Biochemist: How does a small protein grip a surface where acidic side chains, which prefer water, lie among greasy ones that prefer burial? That is the problem this DUF3775 domain-containing protein poses for a 68-residue minibinder.

The target is: MTTTPNLSISPEKVAFVVTKAHQYEMEAAEPELLADLADDDSAPGTGGRGANTDRSELVSFIRGLNVDEQIDLVALTWLGRGDGSLENWDELRAQAAQAHNNRTATYLIETPMLGDYLEEALSEFGLSLEDFEGNI

The starting binder is: SKPTKEQIRMGLYMFYKMVFAEYAKLWKKKNGNKQINQKEMRKLVPAYIKATPKYNKEYKRYLRLLRQ

A model of the two together, with the target as the first chain:
């Protein structure tokens, strides 16, 4: 029987990071994805400016977390990426703790598919992003 | 009812994300432990979409929906 480890970070905070990461990733990709639309330069929203704002907000949010919460985010990211399993969560978290430094927020933001990895990790803990959509 | 422009943009992003995941696996097989450059991937994946007929067809469908 598999037991689910305890997280220092609340699932609501993880869900916020997932949501913001998806928004940031979408906005950062829009200049290339939408380059072939009509030649109207007055496109709604400023994807680049919006992405910079969302990135800054996410960095500030992660830096405002305590050390244990930041460590959990890194370990969850690695779990969702497939670099470990719930069966060896304590070792995975210990590795994240050993790697923790003042660049952790930047590392997370620069991780491609961060939102997808965290969402997968929540699922492995038996949690769904849908359960927390109204808490953002 | 008809999807909104925002729903269509979300659909395009979901499509992009699916191809991004596929391309990242191909990148890892080809480049091994070399660090993935996120900024470069944002240029490479749309180019891969446009160069791959099945993906370009779907991509152009999203563009048509956004122009309506």
């Amino acid at each position: 029987m598999t037991t689910t480890p305890n997280l220092s970070i609340s699932p609501e905070k993880v869900a916020f990071v997932v949501t913001k990461a998806h928004q940031y990733e979408m906005e950062a990709a829009e200049p290339e994805l939408l380059a072939d639309l009509a030649d109207d330069d007055s496109a709604p929203g400023t994807g680049g400016r919006g992405a910079n704002t969302d990135r800054s907000e996410l960095v500030s949010f992660i830096r405002g977390l305590n050390v244990d919460e930041q460590i959990d985010l890194v370990a969850l990211t690695w779990l969702g990426r497939g670099d470990g399993s719930l069966e060896n969560w304590d070792e995975l978290r210990a590795q994240a703790a050993q790697a923790h430094n003042n660049r952790t927020a930047t590392y997370l933001i620069e991780t491609p598919m961060l939102g997808d990895y965290l969402e997968e990790a929540l699922s492995e803990f038996g949690l769904s992003l849908e359960d927390f959509e109204g808490n953002i | 009812s008809k999807p909104t422009k925002e729903q269509i943009r979300m659909g395009l992003y979901m499509f992009y994300k699916m191809v991004f995941a596929e391309y990242a696996k191909l990148w890892k097989k080809k480049n091994g432990n070399k660090q993935i450059n996120q900024k470069e991937m944002r240029k490479l994946v749309p180019a891969y979409i446009k160069a791959t007929p099945k993906y370009n067809k779907e991509y152009k469908r999203y563009l048509r929906l956004l122009r309506q």

Structural biologist: All structures and binding effects here are evaluated by computer, not measured. Each candidate builds on the running best, and its swaps carry forward only if it wins.

Biochemist: Can a candidate with lysine 17 to arginine and arginine 67 to lysine out-bind the start? In helix 1, Lys17 forms a salt bridge with target Asp116; in helix 3, Arg67 touches target Leu37 and hydrogen-bonds to the Asp36 backbone.

Structural biologist: No, it is predicted to fall far short. No reliable bound arrangement emerges. Both swaps preserve charge, so side-chain shape probably matters at one position or both.

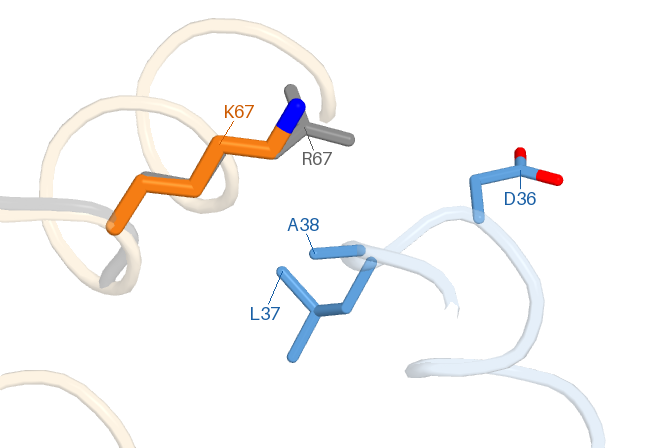
Arginine 67 to lysine, overlaid on the earlier pose near target Asp36 and Leu37, with the old side chain gray, the new orange and the target blue. Each close-up shows one of several predicted models, with close polar atoms joined by dashes; the text counts only contacts that most of the models share.

Biochemist: How would glutamine 35 to phenylalanine change engagement? This loop residue has no lasting target contact.

Structural biologist: It greatly strengthens predicted engagement, making this the running best. Phe35 rests against target Tyr107 and Glu110, and binder Asn37 also reaches Glu110. The ring probably buries previously unused surface.

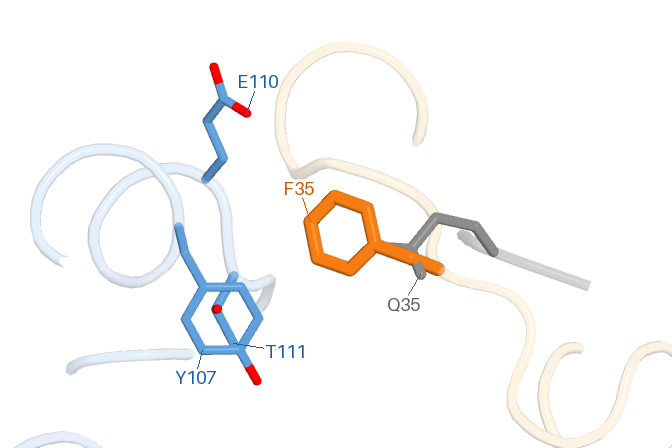
Glutamine 35 to phenylalanine, with target Tyr107, Glu110 and Thr111.

Biochemist: With phenylalanine 20 to leucine, would the complex be more or less stable? This helix 1 ring lies against target Pro112 and Met113.

Structural biologist: More stable in the prediction, so the swap carries forward. Leu20 retains target Met113, while binder Phe35 gains target Thr111. A smaller hydrophobic group may let the neighbouring loop settle better.

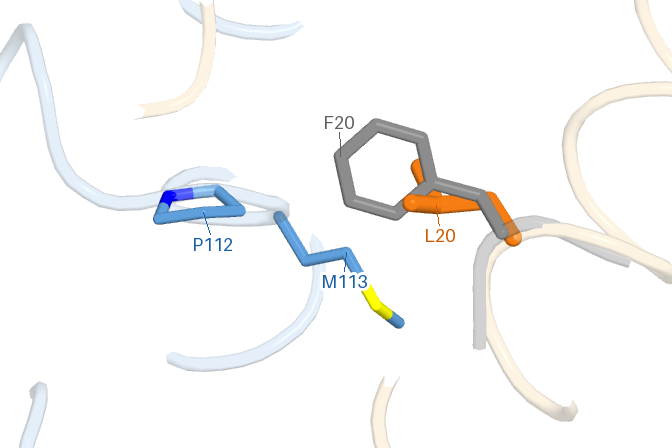
Phenylalanine 20 to leucine, with target Pro112 and Met113.

Biochemist: Do tyrosine 13 to tryptophan and glutamine 38 to phenylalanine favour binding? In helix 1, Tyr13 touches target Glu25, Met26 and Ala29. In helix 2, Gln38 touches target Tyr24, Glu110 and Pro112 and hydrogen-bonds along the backbone from Ile109 to Thr111.

Structural biologist: They strongly disfavour predicted binding, with no dependable placement of the binder. Phenylalanine cannot make glutamine's side-chain hydrogen bonds, though the bulkier tryptophan could also be responsible.

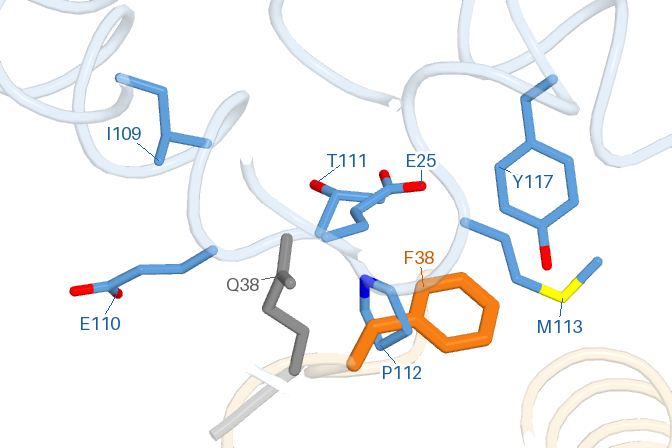
Glutamine 38 to phenylalanine, overlaid on the earlier pose near target Ile109 through Met113.

Biochemist: True or false: glutamine 38 to methionine alone, replacing that backbone-binding amide, would boost affinity.

Structural biologist: False; predicted affinity drops sharply. Met38 keeps similar packing and the main-chain bond to target Glu110, but loses the bonds to Ile109 and Thr111. Filling this space without polar groups seems insufficient.

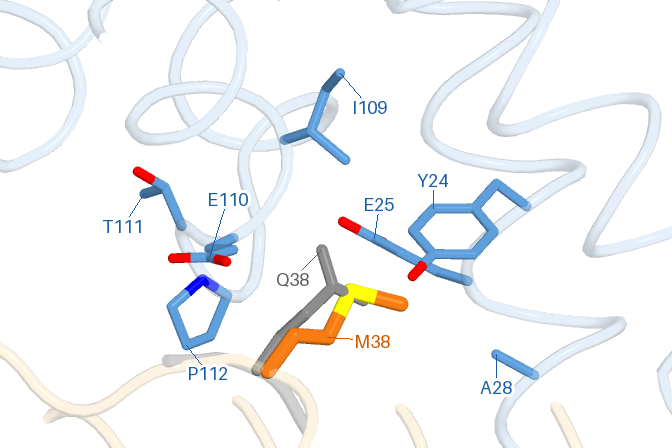
Glutamine 38 to methionine, with target Tyr24 and Ile109 through Pro112.

Biochemist: Would you keep lysine 28 to arginine with arginine 42 to phenylalanine? Lys28 in helix 1 pairs with target Asp83, and Arg42 in helix 2 lies over target Ala28 and Ala29.

Structural biologist: Drop them; modelled binding suffers. Arg28 touches target Arg81 without the Asp83 bridge, while Phe42 adds target Tyr24 and Glu25. That packing may not repay removing a positive charge beside an acidic helix.

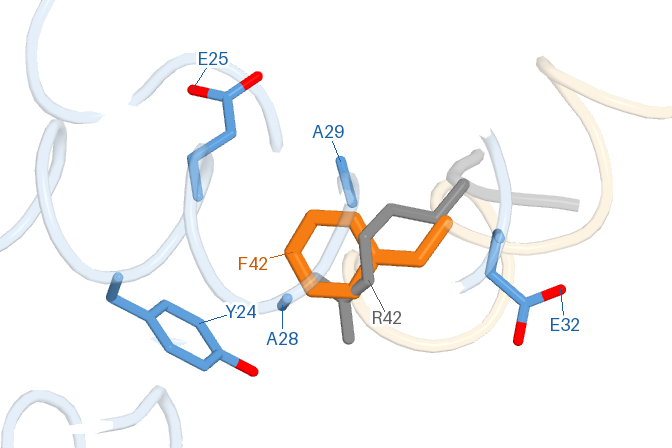
Arginine 42 to phenylalanine, with target Tyr24, Glu25, Ala28 and Ala29.

Biochemist: Can tyrosine 16 to phenylalanine with methionine 41 to tryptophan out-bind the running best? Tyr16 in helix 1 touches target Ala29 and Leu33; Met41 in helix 2 touches target Pro112.

Structural biologist: No, its computed binding falls far short. Both new residues keep those partners, but binder Phe35 and Asn37 lose target Glu110. Tryptophan may displace the loop, although the missing hydroxyl could matter too.

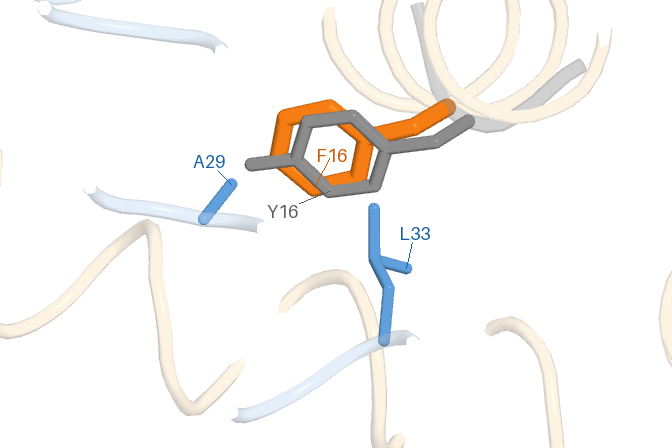
Tyrosine 16 to phenylalanine, with target Ala29 and Leu33.

Biochemist: How would lysine 28 to arginine alone, at the bridge to target Asp83, change engagement?

Structural biologist: Predicted engagement is about unchanged, so lysine stays. Arg28 keeps the bridge while lying near the target's like-charged Arg81. This points to Phe42 as the likelier liability in the earlier pair.

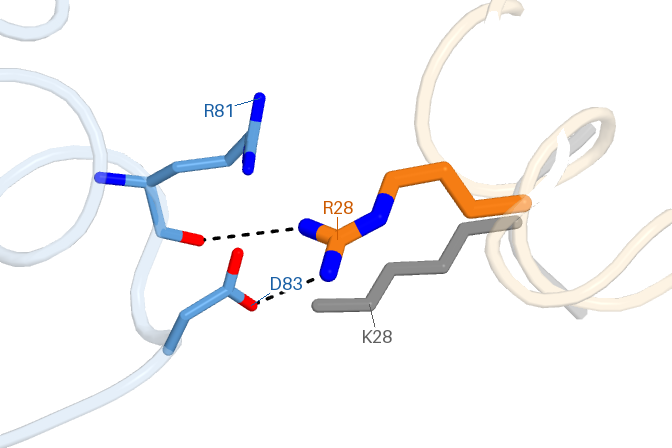
Lysine 28 to arginine, with target Arg81 and Asp83.

Biochemist: Would tyrosine 13 to phenylalanine and tyrosine 59 to arginine make the complex more or less stable? Tyr13 covers target Glu25, Met26 and Ala29; Tyr59 in helix 3 hydrogen-bonds to target Asp36 and the Leu33 backbone.

Structural biologist: Much less stable, as modelled. Phe13 loses Ala29, and Arg59 forms a salt bridge with Asp36 but gives up the backbone bond. An added charge pair may be a poor substitute for precise fit, but neither swap is isolated.

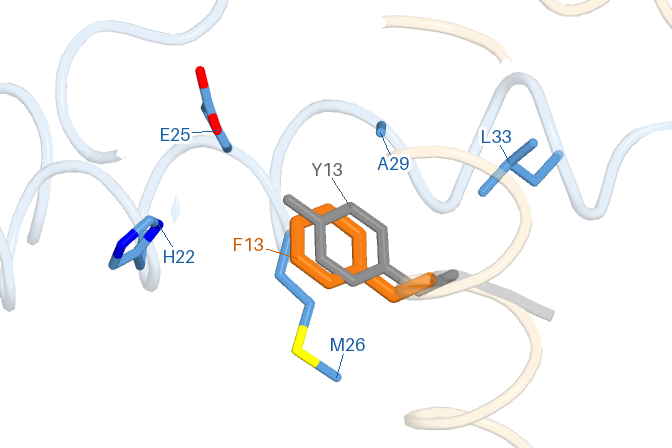
Tyrosine 13 to phenylalanine, with target Glu25, Met26 and Ala29.

Biochemist: Does isoleucine 36 to asparagine favour or disfavour binding? This loop residue only grazes target Glu110 and Pro112.

Structural biologist: It heavily disfavours predicted binding. Asn36 makes no persistent contact, and binder Phe35 loses target Glu110 amid other shifts. Direct contact hardly explains so large an effect; isoleucine may support the loop's shape.

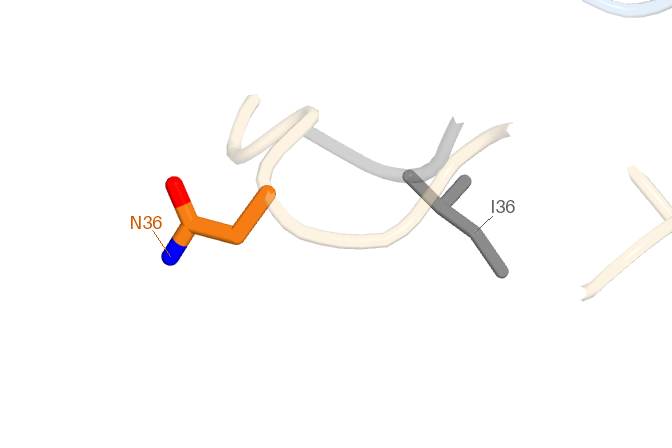
Isoleucine 36 to asparagine, with the old binder overlaid on the new pose and no target residue near enough to draw.

Biochemist: True or false: alanine 24 to tryptophan would boost affinity. This helix 1 alanine just brushes target Met113 and Tyr117.

Structural biologist: False; expected affinity goes down. Trp24 hydrogen-bonds to Tyr117, but binder Lys28, Phe35 and Met41 lose target Asp83, Thr111 and Pro112, respectively. The large ring probably pushes its neighbours away from their partners.

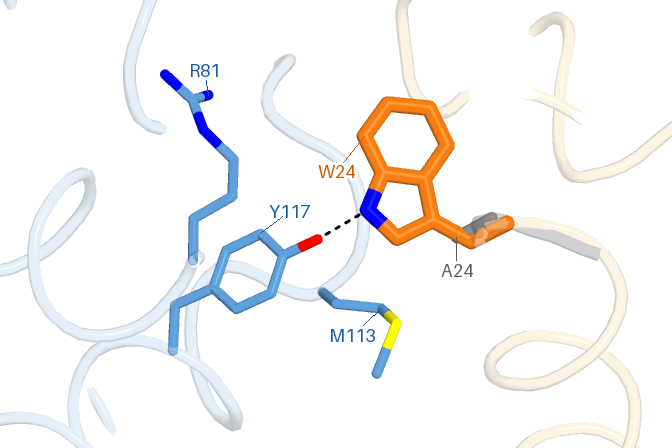
Alanine 24 to tryptophan, with target Arg81, Met113 and Tyr117.

Biochemist: Would you keep or drop arginine 9 to asparagine? Arg9, in helix 1, forms a salt bridge with target Glu30.

Structural biologist: Drop it; predicted binding suffers badly, and the binder's placement becomes uncertain. Short, neutral asparagine cannot replace that bridge, which may anchor this end of the helix.

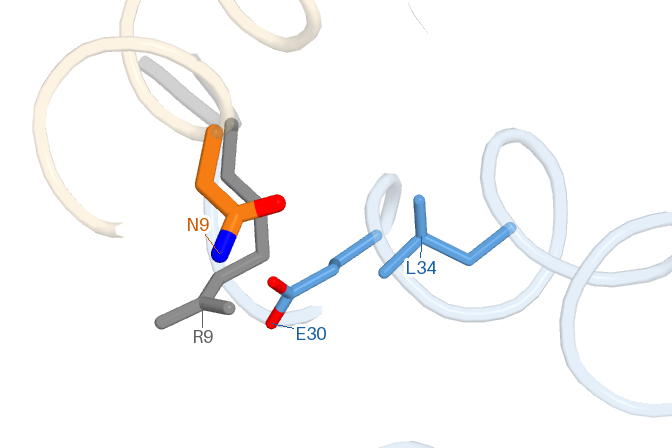
Arginine 9 to asparagine, overlaid on the earlier pose near target Glu30 and Leu34.

Biochemist: Can glutamine 38 to lysine with arginine 67 to tyrosine out-bind the running best? Gln38 holds the target backbone around Glu110, while Arg67 now touches target Leu37 and pairs with Asp40.

Structural biologist: No, the prediction puts it far behind, without a trustworthy bound structure. Lysine may not reproduce glutamine's hydrogen-bond geometry, and tyrosine cannot form the salt bridge; either could hurt.

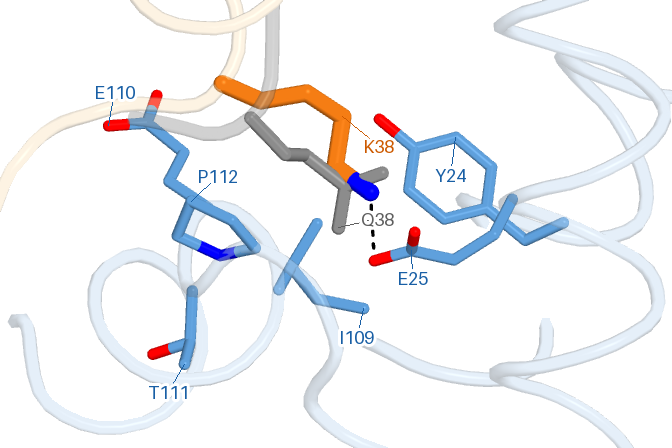
Glutamine 38 to lysine, with target Tyr24, Glu25 and Ile109 through Pro112.

Biochemist: How would asparagine 37 to serine and proline 46 to methionine change engagement? Loop residue Asn37 rests on target Glu110; Pro46 in helix 2 scarcely reaches target Glu32 and Leu33.

Structural biologist: They strengthen predicted engagement, and both join the running best. Ser37 makes only glancing contact, but Met46 and binder Tyr13 now meet target Leu33, and binder Lys17 gains a bridge to target Glu25. Methionine may improve both packing and helix regularity, though the credit cannot be divided.

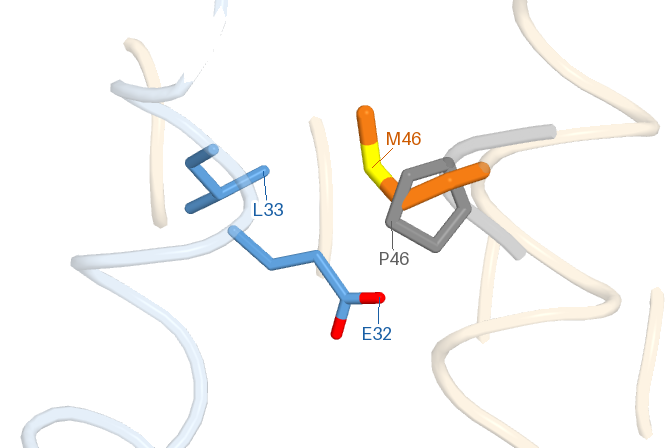
Proline 46 to methionine, with target Glu32 and Leu33.

Biochemist: Would lysine 28 to arginine and lysine 30 to glutamate make the complex more or less stable? Lys28 bonds to target Asp83 and the Arg81 backbone; Lys30, also in helix 1, has no regular target partner.

Structural biologist: About equally stable by prediction, so neither is adopted. Arg28 preserves the Asp83 bridge, and binder Glu30 stays off the target, probably explaining why charge reversal is tolerated.

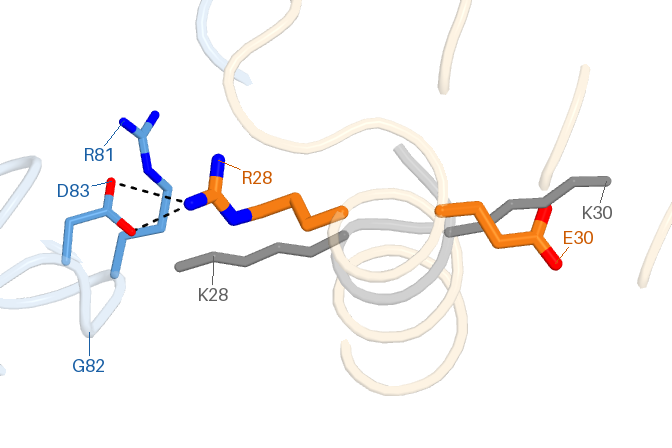
Lysine 28 to arginine and lysine 30 to glutamate, with target Arg81, Gly82 and Asp83.

Biochemist: Does glutamine 38 to arginine favour binding, given glutamine's bonds to the target backbone at Ile109 and Thr111?

Structural biologist: It neither helps nor harms predicted binding appreciably, and glutamine stays. Arg38 retains both bonds and adds a bridge to target Glu25. Like glutamine, it has a flat hydrogen-bonding tip, which may be what methionine, phenylalanine and lysine are missing.

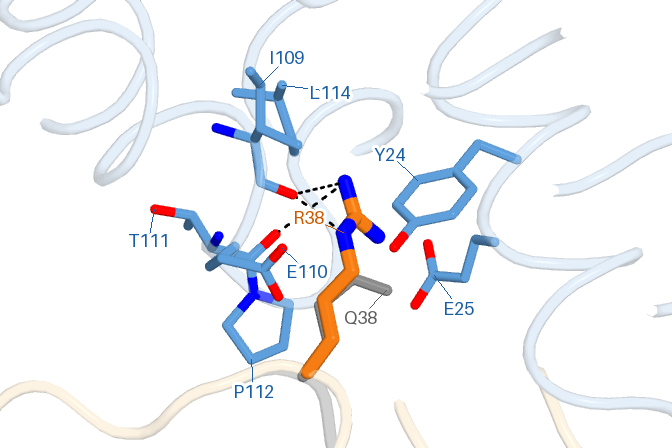
Glutamine 38 to arginine, with target Glu25, Ile109 and Thr111.

Biochemist: True or false: tyrosine 13 to leucine with methionine 46 to glutamine would boost affinity. Tyr13 spans target Glu25, Met26, Ala29 and Leu33 and bonds to the Met26 backbone; Met46 touches Leu33.

Structural biologist: False; computed affinity stays about level, and the running best stands. Leu13 touches target Met26 and Glu30, while Gln46 keeps Leu33 and hydrogen-bonds to target Glu32. Such gains may offset the losses, which include binder Lys50's bridge to target Asp36.

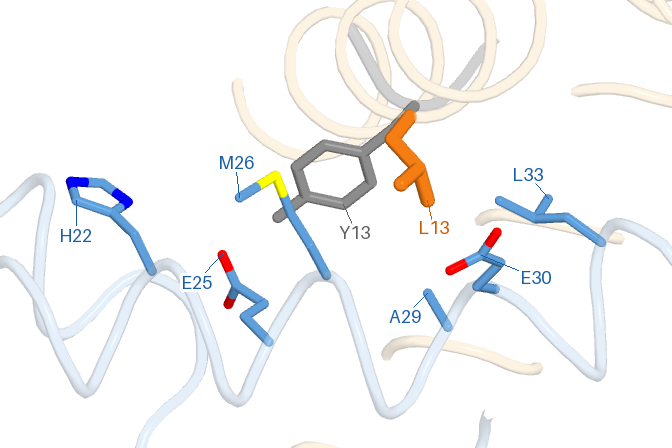
Tyrosine 13 to leucine, with target Met26, Ala29, Glu30 and Leu33.

Biochemist: Would you keep serine 37 to threonine? This loop serine only skims target Glu110 and Pro112.

Structural biologist: Either way; predicted binding hardly shifts, so serine remains. Thr37 skims the same residues, and its extra methyl apparently finds little to bury.

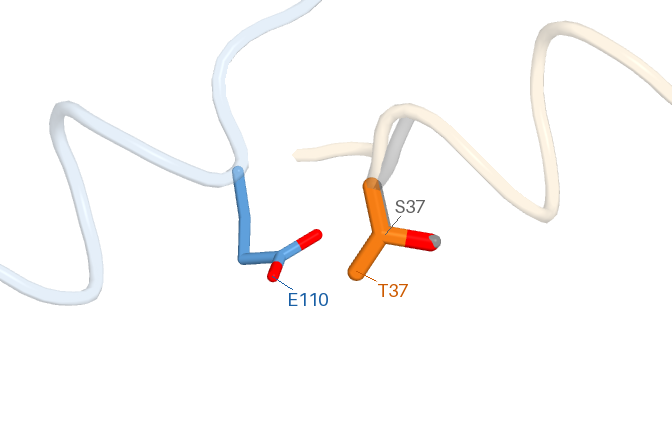
Serine 37 to threonine, with target Glu110.

Biochemist: Which candidate is best overall?

Structural biologist: The one combining glutamine 35 to phenylalanine, phenylalanine 20 to leucine, asparagine 37 to serine and proline 46 to methionine. Its interface is confidently modelled, and its predicted binding is far better than the start's.

Its sequence is: SKPTKEQIRMGLYMFYKMVLAEYAKLWKKKNGNKFISQKEMRKLVMAYIKATPKYNKEYKRYLRLLRQ

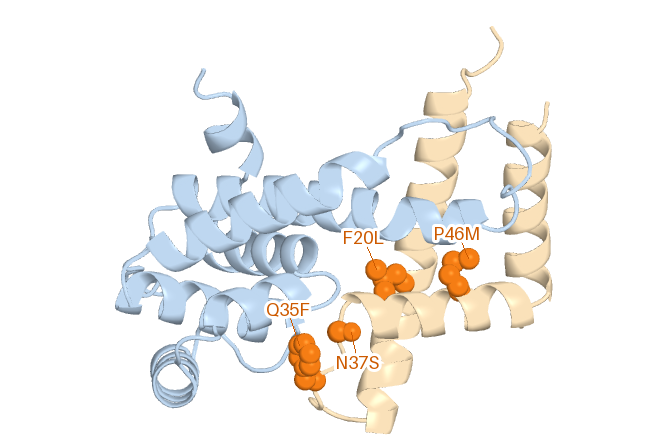
The final complex, with the target pale blue, the binder pale orange and side chains that differ from the start as orange spheres.

Biochemist: What does this target want from a binder?

Structural biologist: Around the target's Tyr107 to Met113 stretch, the predictions favour an aromatic ring at binder position 35, leucine at 20, and glutamine or arginine at 38 to hydrogen-bond with the backbone. Along the acidic helix, they favour binder Arg9 opposite target Glu30, and probably Arg42. Binder Met46, favoured together with Ser37, joins Tyr13 and Tyr16 around target Leu33. Binder Lys17, Tyr59 and Arg67 seem worth retaining, though that evidence comes only from paired swaps.

The predictions discourage a purely hydrophobic side chain at binder position 38, tryptophan's bulk at 24, and asparagine in place of Arg9 or the inconspicuous Ile36. Overall, they favour snug hydrophobic packing that leaves the backbone hydrogen bonds and key salt bridges intact.